# Mutating a nanobody against a TIGR02450 family Trp-rich protein

The surface this nanobody covers, on a bacterial Trp-rich protein of the TIGR02450 family, is made of β-strands and their adjoining loops. It mixes aromatic rings and histidines with acidic and basic side chains. All structures and changes in binding described here come from a computational model, not from experimental observation.

Target: MRQRPRSRITPPRPPRPPNRFSRLKLPGSKWTALQPQNQEKHFVVHDWVETQSEELEIEAIQSHRFYKIHWKALKNADKWQMGWH

Starting nanobody: QVQLQESGGGLVQAGGSLRLSCAASGRTDSILFMGWFRQAPGKEREFVAAITRRSGSTKYVDSVKGRFTISRDNSKNTVYLEMNSLKPEDTAVYYCGASASYSTSMLDEKGYDYWGQGTQVTVSS

In silico complex, binder last:
Amino acid sequence: MRQRPRSRITPPRPPRPPNRFSRLKLPGSKWTALQPQNQEKHFVVHDWVETQSEELEIEAIQSHRFYKIHWKALKNADKWQMGWH
Amino acid sequence: QVQLQESGGGLVQAGGSLRLSCAASGRTDSILFMGWFRQAPGKEREFVAAITRRSGSTKYVDSVKGRFTISRDNSKNTVYLEMNSLKPEDTAVYYCGASASYSTSMLDEKGYDYWGQGTQVTVSS
């Protein structure tokens, strides 16, 4: 007789804390794309695009393709993880 | 707006060594990577080696690993290809290329925007 429906909407997950890193240590750093595109999972940061740029030159290791990203993109822990995993 | 000048080619006996140079001028701050390709008569141009301008990371085709070394002198905007233990099958015109384009691979000649005139390397038996 006492039946309580237990329909629950799963609450939104709390935001993941951003990745923390030193901007000075970004050149040479290794990163994993957690939502890879074009089968490109592992990346290396080569350097800033130019002096005082906020953009980084990165290389997808599998394809050796070069991309440009804003350095703040690496803060998104849903998309990026430090190191190659 | 980038010019490339190659030098250092020539005739050498098998087992010998040569050092190729490629000097870049113009808007060199836009260069992402530079590389060497070679073309033997009747063959397609093939990748040999590449180096990134800022980080100095290198890539080589398997057939030259351990014999060729690519290097860079940042103060002169010049890339070198040190070729040791040369074989007759290394005979080709060697071309220097440079790329300022994103979404391109160092291994693919289509990813290079600028090319030198080529320098002949001939390895005799």
């Amino acid at each position: 007789m006492r039946q309580r429906p237990r329909s629950r909407i799963t609450p939104p997950r709390p935001p993941r804390p951003p990745n923390r890193f030193s901007r000075l240590k970004l050149p040479g750093s290794k990163w994993t794309a957690l939502q890879p595109q074009n089968q490109e999972k592992h990346f290396v940061v080569h350097d800033w695009v130019e002096t005082q740029s906020e953009e980084l030159e990165i290389e997808a290791i599998q394809s050796h393709r070069f991309y440009k990203i804003h350095w703040k993109a690496l803060k998104n822990a849903d998309k990026w993880q430090m190191g190659w995993h | 707006q980038v010019q490339l000048q190659e030098s250092g080619g020539g005739l050498v006996q098998a087992g010998g060594s040569l050092r190729l140079s490629c000097a870049a001028s113009g808007r060199t701050d836009s260069i992402l990577f530079m590389g060497w390709f070679r073309q033997a008569p009747g063959k397609e141009r093939e990748f040999v080696a590449a180096i990134t301008r800022r980080s100095g990371s290198t890539k080589y085709v398997d057939s030259v690993k351990g014999r060729f070394t690519i290097s860079r002198d940042n103060s002169k905007n010049t890339v070198y290809l040190e070729m040791n233990s040369l074989k007759p099958e290394d005979t080709a015109v060697y071309y220097c290329g440079a790329s300022a384009s994103y979404s391109t691979s160092m291994l693919d000649e289509k990813g290079y925007d600028y090319w030198g005139q080529g320098t002949q390397v001939t390895v005799s038996s």

Numbering is sequential along each chain, with no antibody scheme applied. In the starting model, the binder's CDR1 lies against target E57 and F66, CDR2 reaches target H46, D47, W48, H64 and F66, and CDR3 runs alongside target S63 to K68. Mutations are always in the binder. Each variant is built on and compared with the reference, the best design up to that point.

## T52Y/K59R/Y102E

The variant T52Y/K59R/Y102E underperforms in silico. In the reference, binder T52 rests against target F66, binder K59 against target H64, and binder Y102 across target E57, F66, Y67 and K68. The model cannot place the variant reliably. A glutamate near target E57 could be repelled, but the three mutations cannot be judged separately.

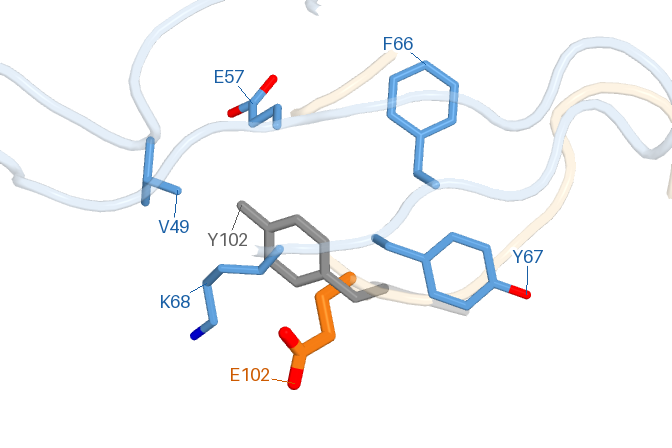
Y102E, overlaid on the reference pose near target E57, F66, Y67 and K68, with the old side chain gray, the new one orange and target residues blue. Throughout, dashed lines are the polar contacts of just the one model drawn; the discussion ignores those that don't recur across predictions.

## F33T/S55W/S57H

Together, F33T/S55W/S57H underperform the reference in silico. They remove the binder ring that meets target F66 and enlarge two serines near target H46: S55, which hydrogen-bonds to it, and S57, which only grazes it. No dependable complex emerges, and either lost packing or crowding could be responsible.

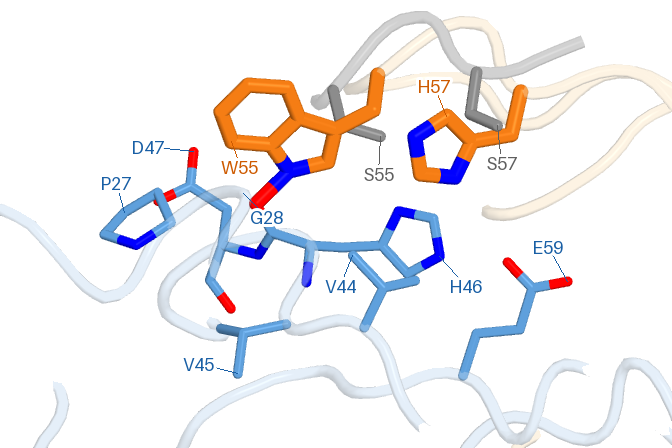
S55W and S57H near target V45, H46 and D47.

## R54Y

R54Y, in CDR2, underperforms in silico. The arginine lies against target D47, forms a salt bridge with it and hydrogen-bonds to the backbone of target W48. Tyrosine lacks the positive charge that suits this acidic spot, which may be why the variant's position on the target becomes uncertain.

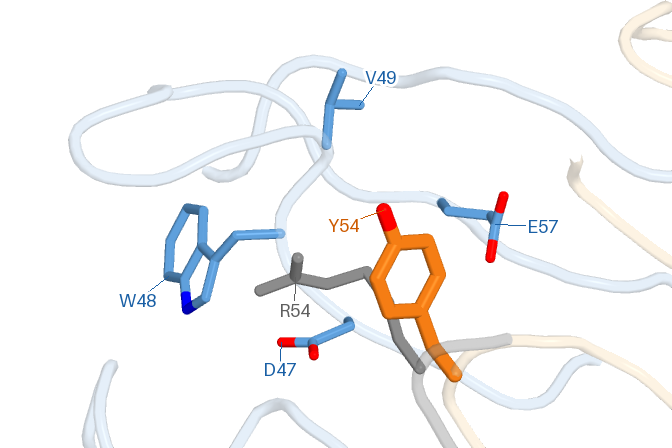
R54Y near target D47, W48 and V49.

## Y102L

With Y102L alone, the nanobody underperforms in silico, and its docking is unresolved. Leucine is hydrophobic, but it has neither the flat face nor the hydroxyl of tyrosine. The patch formed by target E57, F66, Y67 and K68 seems to need more than a nonpolar filler.

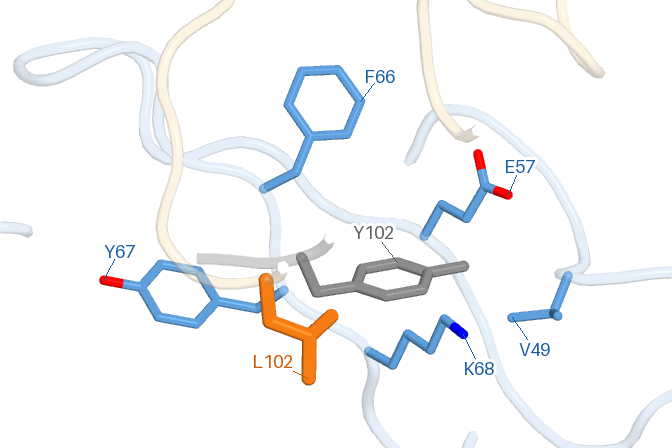
Y102L near target E57, F66, Y67 and K68.

## F33G/S57D/S105R

The combination F33G/S57D/S105R underperforms in silico. It strips away the binder side chain resting on target F66, puts an acid near target H46 and replaces the serine that hydrogen-bonds to the backbone of target S63. Without a trustworthy model of the complex, no single cause stands out.

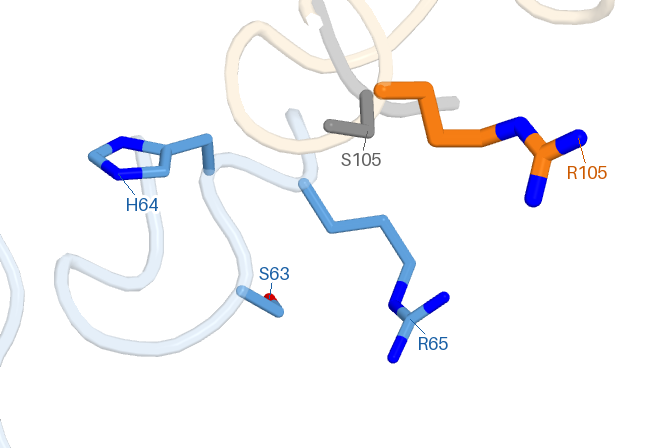
S105R, overlaid on the reference pose beside target S63, H64 and R65.

## T52V

T52V performs on a par with the reference in silico. Valine has the shape of threonine, with a methyl replacing the hydroxyl. It keeps the contact with target F66 and also touches target H46, so the hydroxyl appears dispensable. With no clear gain, the mutation is not adopted here.

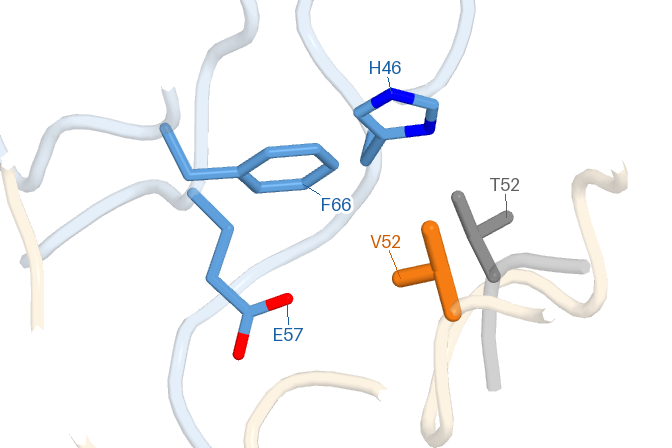
T52V among target H46, E57 and F66.

## S103R

S103R makes no appreciable difference in silico. This CDR3 position hydrogen-bonds to target F66 backbone to backbone, an interaction that arginine preserves. The longer side chain also leans on target Y67, but an extra contact need not be an improvement, and the reference stays unchanged.

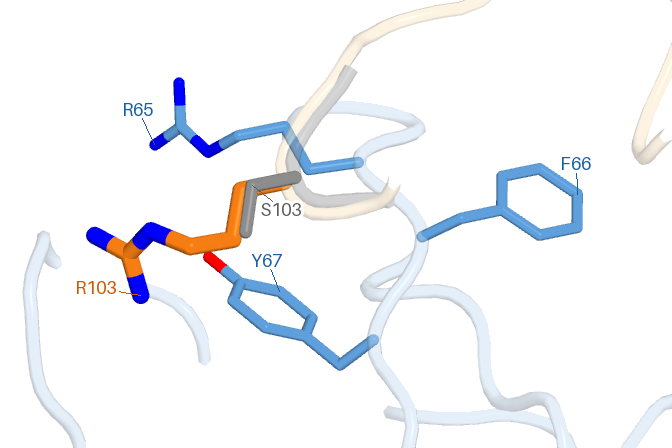
S103R beside target R65, F66 and Y67.

## S55N

The CDR2 mutation S55N underperforms in silico. Serine sits against target H46 and hydrogen-bonds to it, whereas the asparagine variant has no well-defined placement. Asparagine can form hydrogen bonds too, so the inference is that size or geometry matters here as well as polarity.

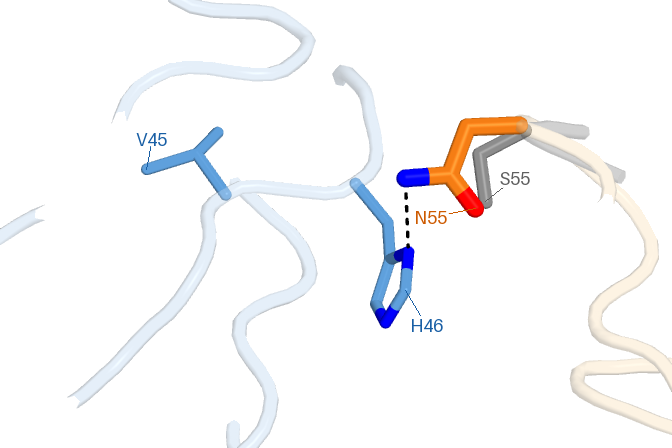
S55N beside target V45 and H46.

## S105Y

Introducing S105Y gives a variant that underperforms in silico. The serine hydrogen-bonds to the backbone of target S63. Tyrosine carries its hydroxyl much farther out and probably cannot reproduce that bond, although the modelled complex is too uncertain to show this.

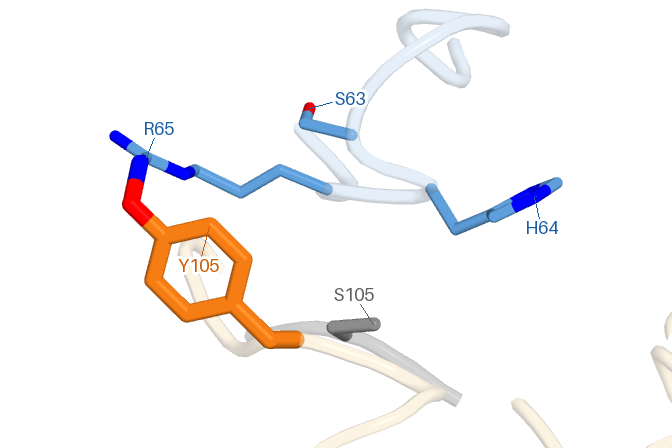
S105Y near target S63, H64 and R65.

## M106I

M106I outperforms the reference by a wide margin in silico. Like methionine, isoleucine nestles against target F66, and it adds a backbone-to-backbone hydrogen bond with target H64. Binder S103 gains contact with target Y67, while binder R54 loses its salt bridge to target D47 and binder K59 leaves target H64.

Isoleucine is β-branched, less flexible than methionine and well suited to an extended backbone, so it may steady CDR3 along the target strand. This variant becomes the reference.

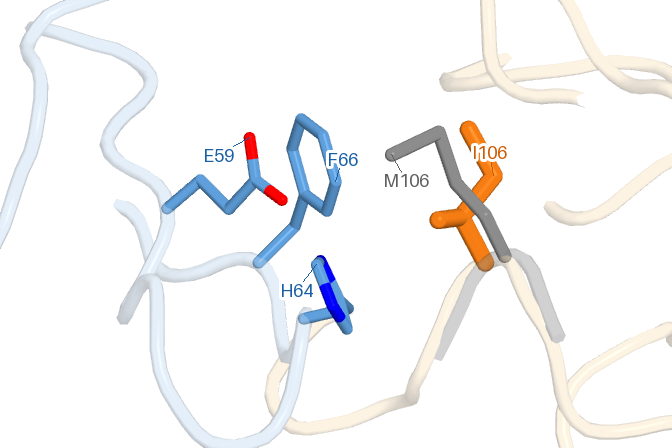
M106I near target E59, H64 and F66.

## R53S

R53S underperforms the new reference in silico. In that reference, binder R53 forms a salt bridge with E50 in a target loop. Serine is short and neutral and makes no lasting contact with the target, which suggests that the charge pair is useful.

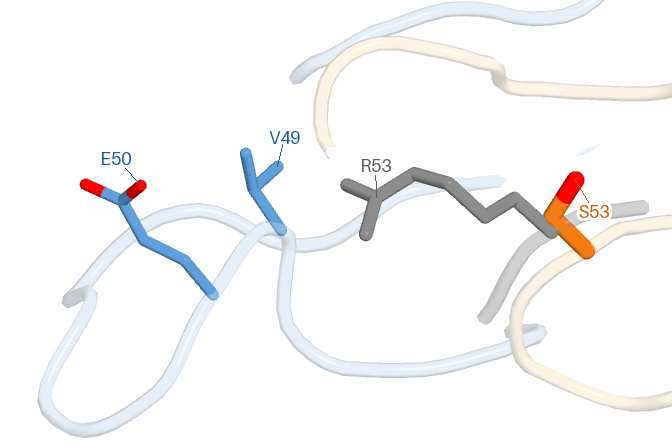
R53S near target V49 and E50.

## L32F

In CDR1, L32F underperforms heavily in silico. Phenylalanine touches target E57 and F66, as leucine does in the reference, but the neighbouring binder F33 loses its contact with target F66. The larger ring plausibly disrupts the way the two binder residues share that surface.

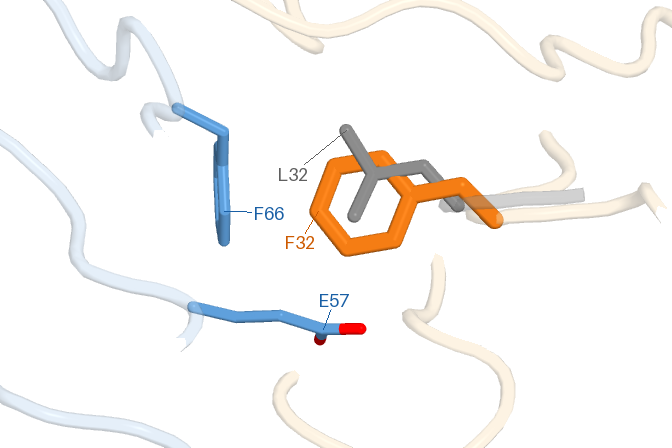
L32F beside target E57 and F66.

## T52V with I106 in place

Repeated on the I106 background, T52V outperforms the reference in silico. Valine contacts target F66 just as threonine does, while binder Y102 gains packing and a hydrogen bond with target E57. A fully nonpolar neighbour may suit the target ring and let nearby residues settle.

The contacts do not say why the same mutation was neutral earlier, but its effect evidently can depend on the background. V52 joins I106 in the reference.

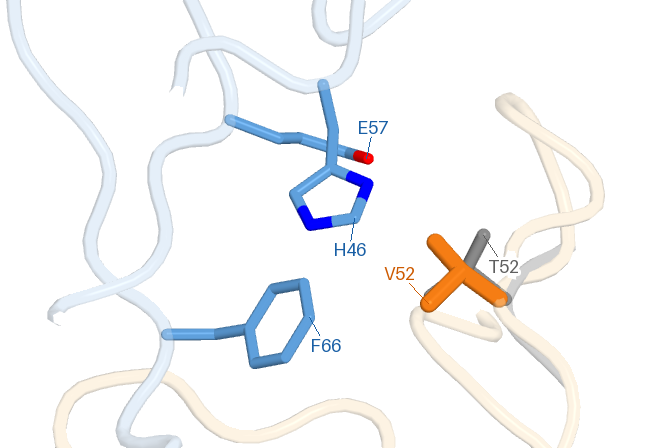
T52V on the I106 background, near target H46, E57 and F66.

## F33Y/T104Y/I106M

The variant F33Y/T104Y/I106M underperforms markedly in silico. The mutated positions keep their contacts: binder Y33 and M106 touch target F66, and binder Y104 and M106 form backbone hydrogen bonds with target F66 and H64, respectively. Elsewhere, binder Y102 trades target E57 for target F66, binder S103 leaves target Y67, and binder K59 and S105 meet target H64.

Undoing M106I is a reasonable suspect, though it is not isolated here. Since methionine also makes the bond to target H64 in this model, that bond alone is unlikely to explain isoleucine's advantage.

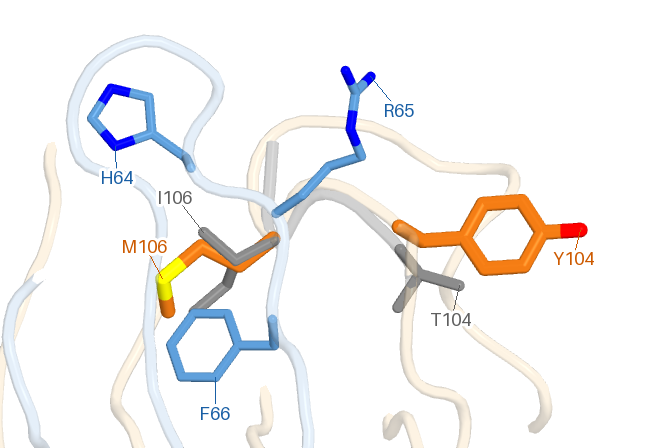
I106M and T104Y along target H64, R65 and F66.

## L32Q/V52Y/Y102V

L32Q/V52Y/Y102V underperforms by a large margin in silico, with no credible docked arrangement. Around target F66, binder position 32 turns polar and position 52 becomes bulky. Position 102 loses the tyrosine that hydrogen-bonds to target E57 and lies against target Y67 and K68. That loss echoes Y102L, but any of the three mutations may contribute.

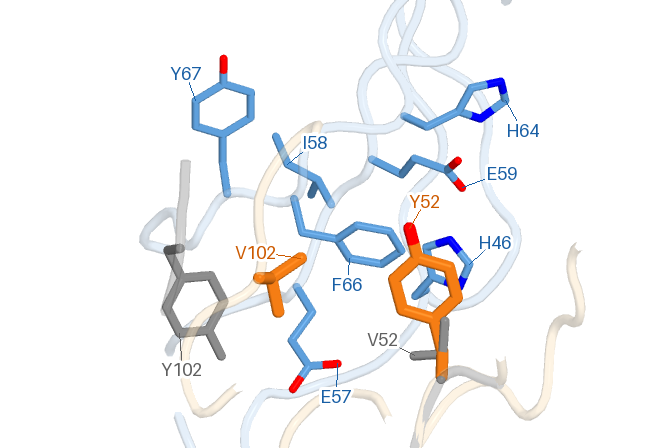
Y102V and V52Y, overlaid on the reference pose near target H46, E57, F66 and Y67.

## D29S/L32I/S103G

Combining D29S/L32I/S103G produces a variant that outperforms the reference in silico. Binder D29 only brushes target E50, and serine has no persistent contact. Binder I32 stays against target F66 but gives up leucine's contact with target E57. Binder G103 keeps the backbone hydrogen bond to target F66 while losing the contact with target Y67.

The gain therefore comes without new contacts. Removing an acid near target E50 may ease repulsion, or isoleucine and glycine may fit better, but the credit cannot be divided. All three mutations are carried forward.

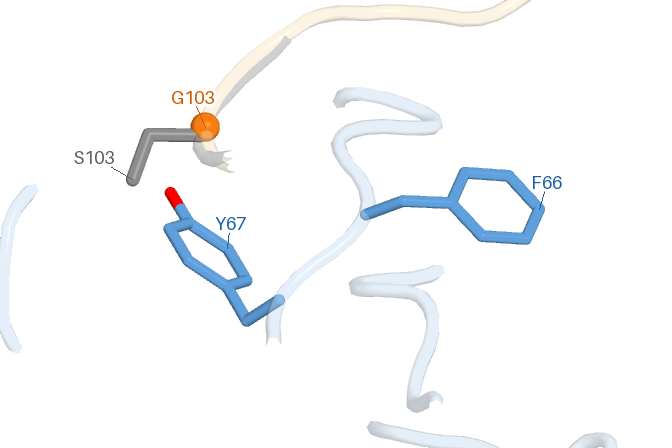
S103G beside target F66 and Y67.

## R54F

With R54F, the design underperforms severely in silico. In the current reference, binder R54 again forms its salt bridge with target D47, lies against target D47 and E50, and hydrogen-bonds to the backbone of target W48. Phenylalanine exchanges all this for a contact with target V49. Taken with R54Y, this suggests that a ring is a poor substitute for a positively charged hydrogen-bond donor here.

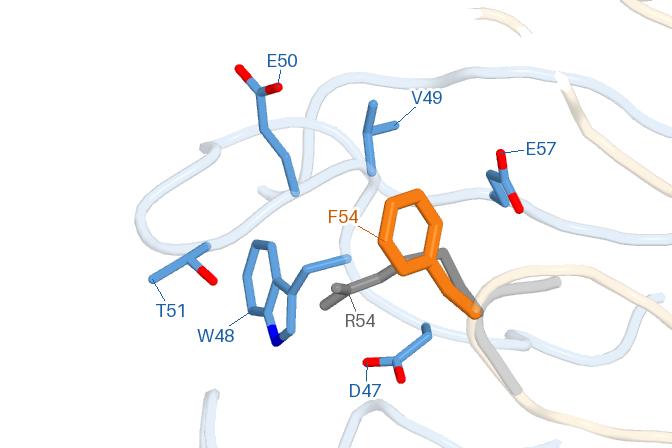
R54F near target D47, W48, V49 and E50.

## S55Q/K59H/T104Q

S55Q/K59H/T104Q substantially underperforms the reference in silico. Binder Q55 still touches and hydrogen-bonds to target H46, and binder Q104 retains the backbone bond to target F66, which binder Y102 now also contacts. Binder K59 has a salt bridge with target E59 in the reference, whereas histidine rests against target H64 instead. The lost charge pair is a possible cause, but so is a poorer fit of either glutamine.

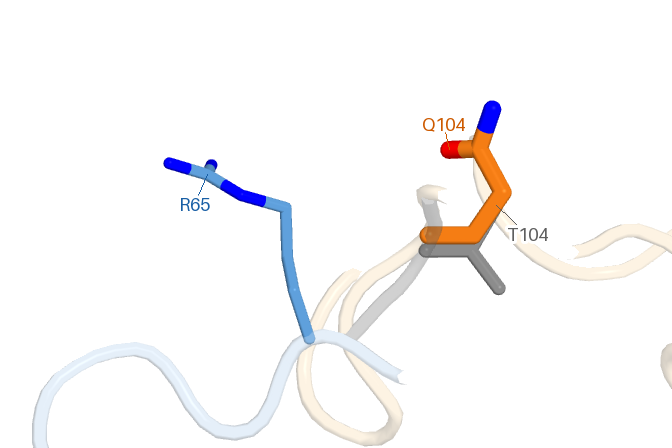
T104Q beside target R65.

## F33Y

On its own, F33Y matches the reference in silico, with no clear gain or loss. Either ring sits against target F66, so the added hydroxyl seems tolerated. This hints that the other mutations drove the decline of F33Y/T104Y/I106M, although the background has since changed. F33 is retained.

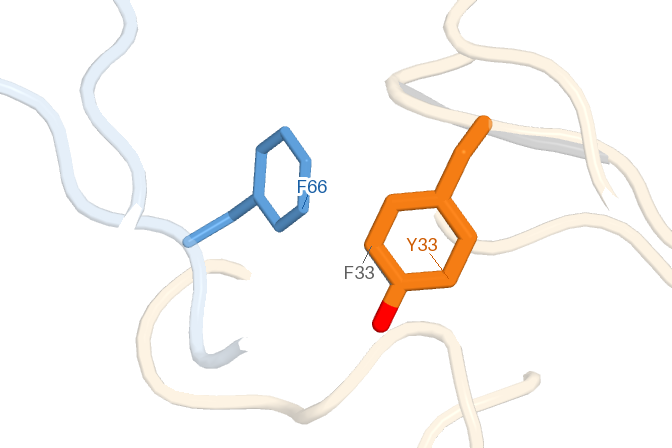
F33Y beside target F66.

## The resulting design

The best design carries D29S/L32I/T52V/S103G/M106I. It greatly outperforms the starting nanobody in silico, and its interface is modelled with confidence.

Final nanobody: QVQLQESGGGLVQAGGSLRLSCAASGRTSSIIFMGWFRQAPGKEREFVAAIVRRSGSTKYVDSVKGRFTISRDNSKNTVYLEMNSLKPEDTAVYYCGASASYGTSILDEKGYDYWGQGTQVTVSS

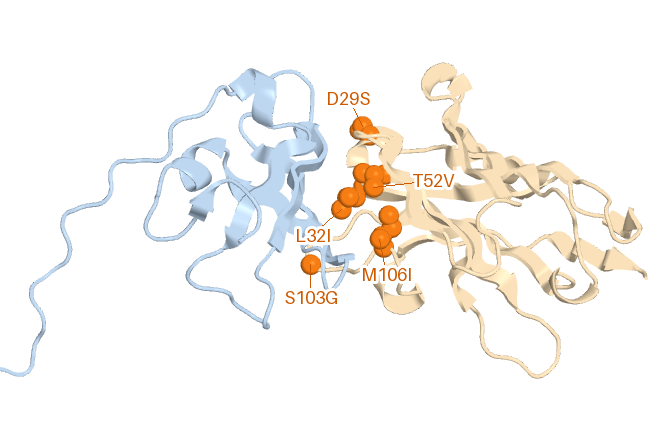
The final complex, with the target pale blue, the binder pale orange and side chains that differ from the start as orange spheres.

## What the predictions favor on this target

Target F66 is the centre of the interface. The predictions favor surrounding it with compact, branched, nonpolar side chains, binder I32, V52 and I106, together with a ring at binder position 33. The evidence is strongest for I106, while V52 helps only on the later background and I32 is not tested alone.

CDR3 pairs with the target's main chain, with binder G103 and T104 bonding to target F66 and binder I106 to target H64. Position 103 tolerates very different side chains. Beside this stretch, binder L107 covers target H64, and position 102 favors a tyrosine spanning target E57, Y67 and K68.

CDR2 supplies positive charge for the target's acids. The models favor arginine at binder position 53 for target E50 and at 54 for target D47, and less certainly lysine at 59 for target E59. Small serines suit binder positions 55 and 105, where they hydrogen-bond to target H46 and the backbone of target S63.

The changes to avoid, by these predictions, are removing either arginine or the tyrosine at 102, enlarging those two serines, and placing phenylalanine at 32. Conservative adjustments of shape around target F66 fare better than attempts to add bulk.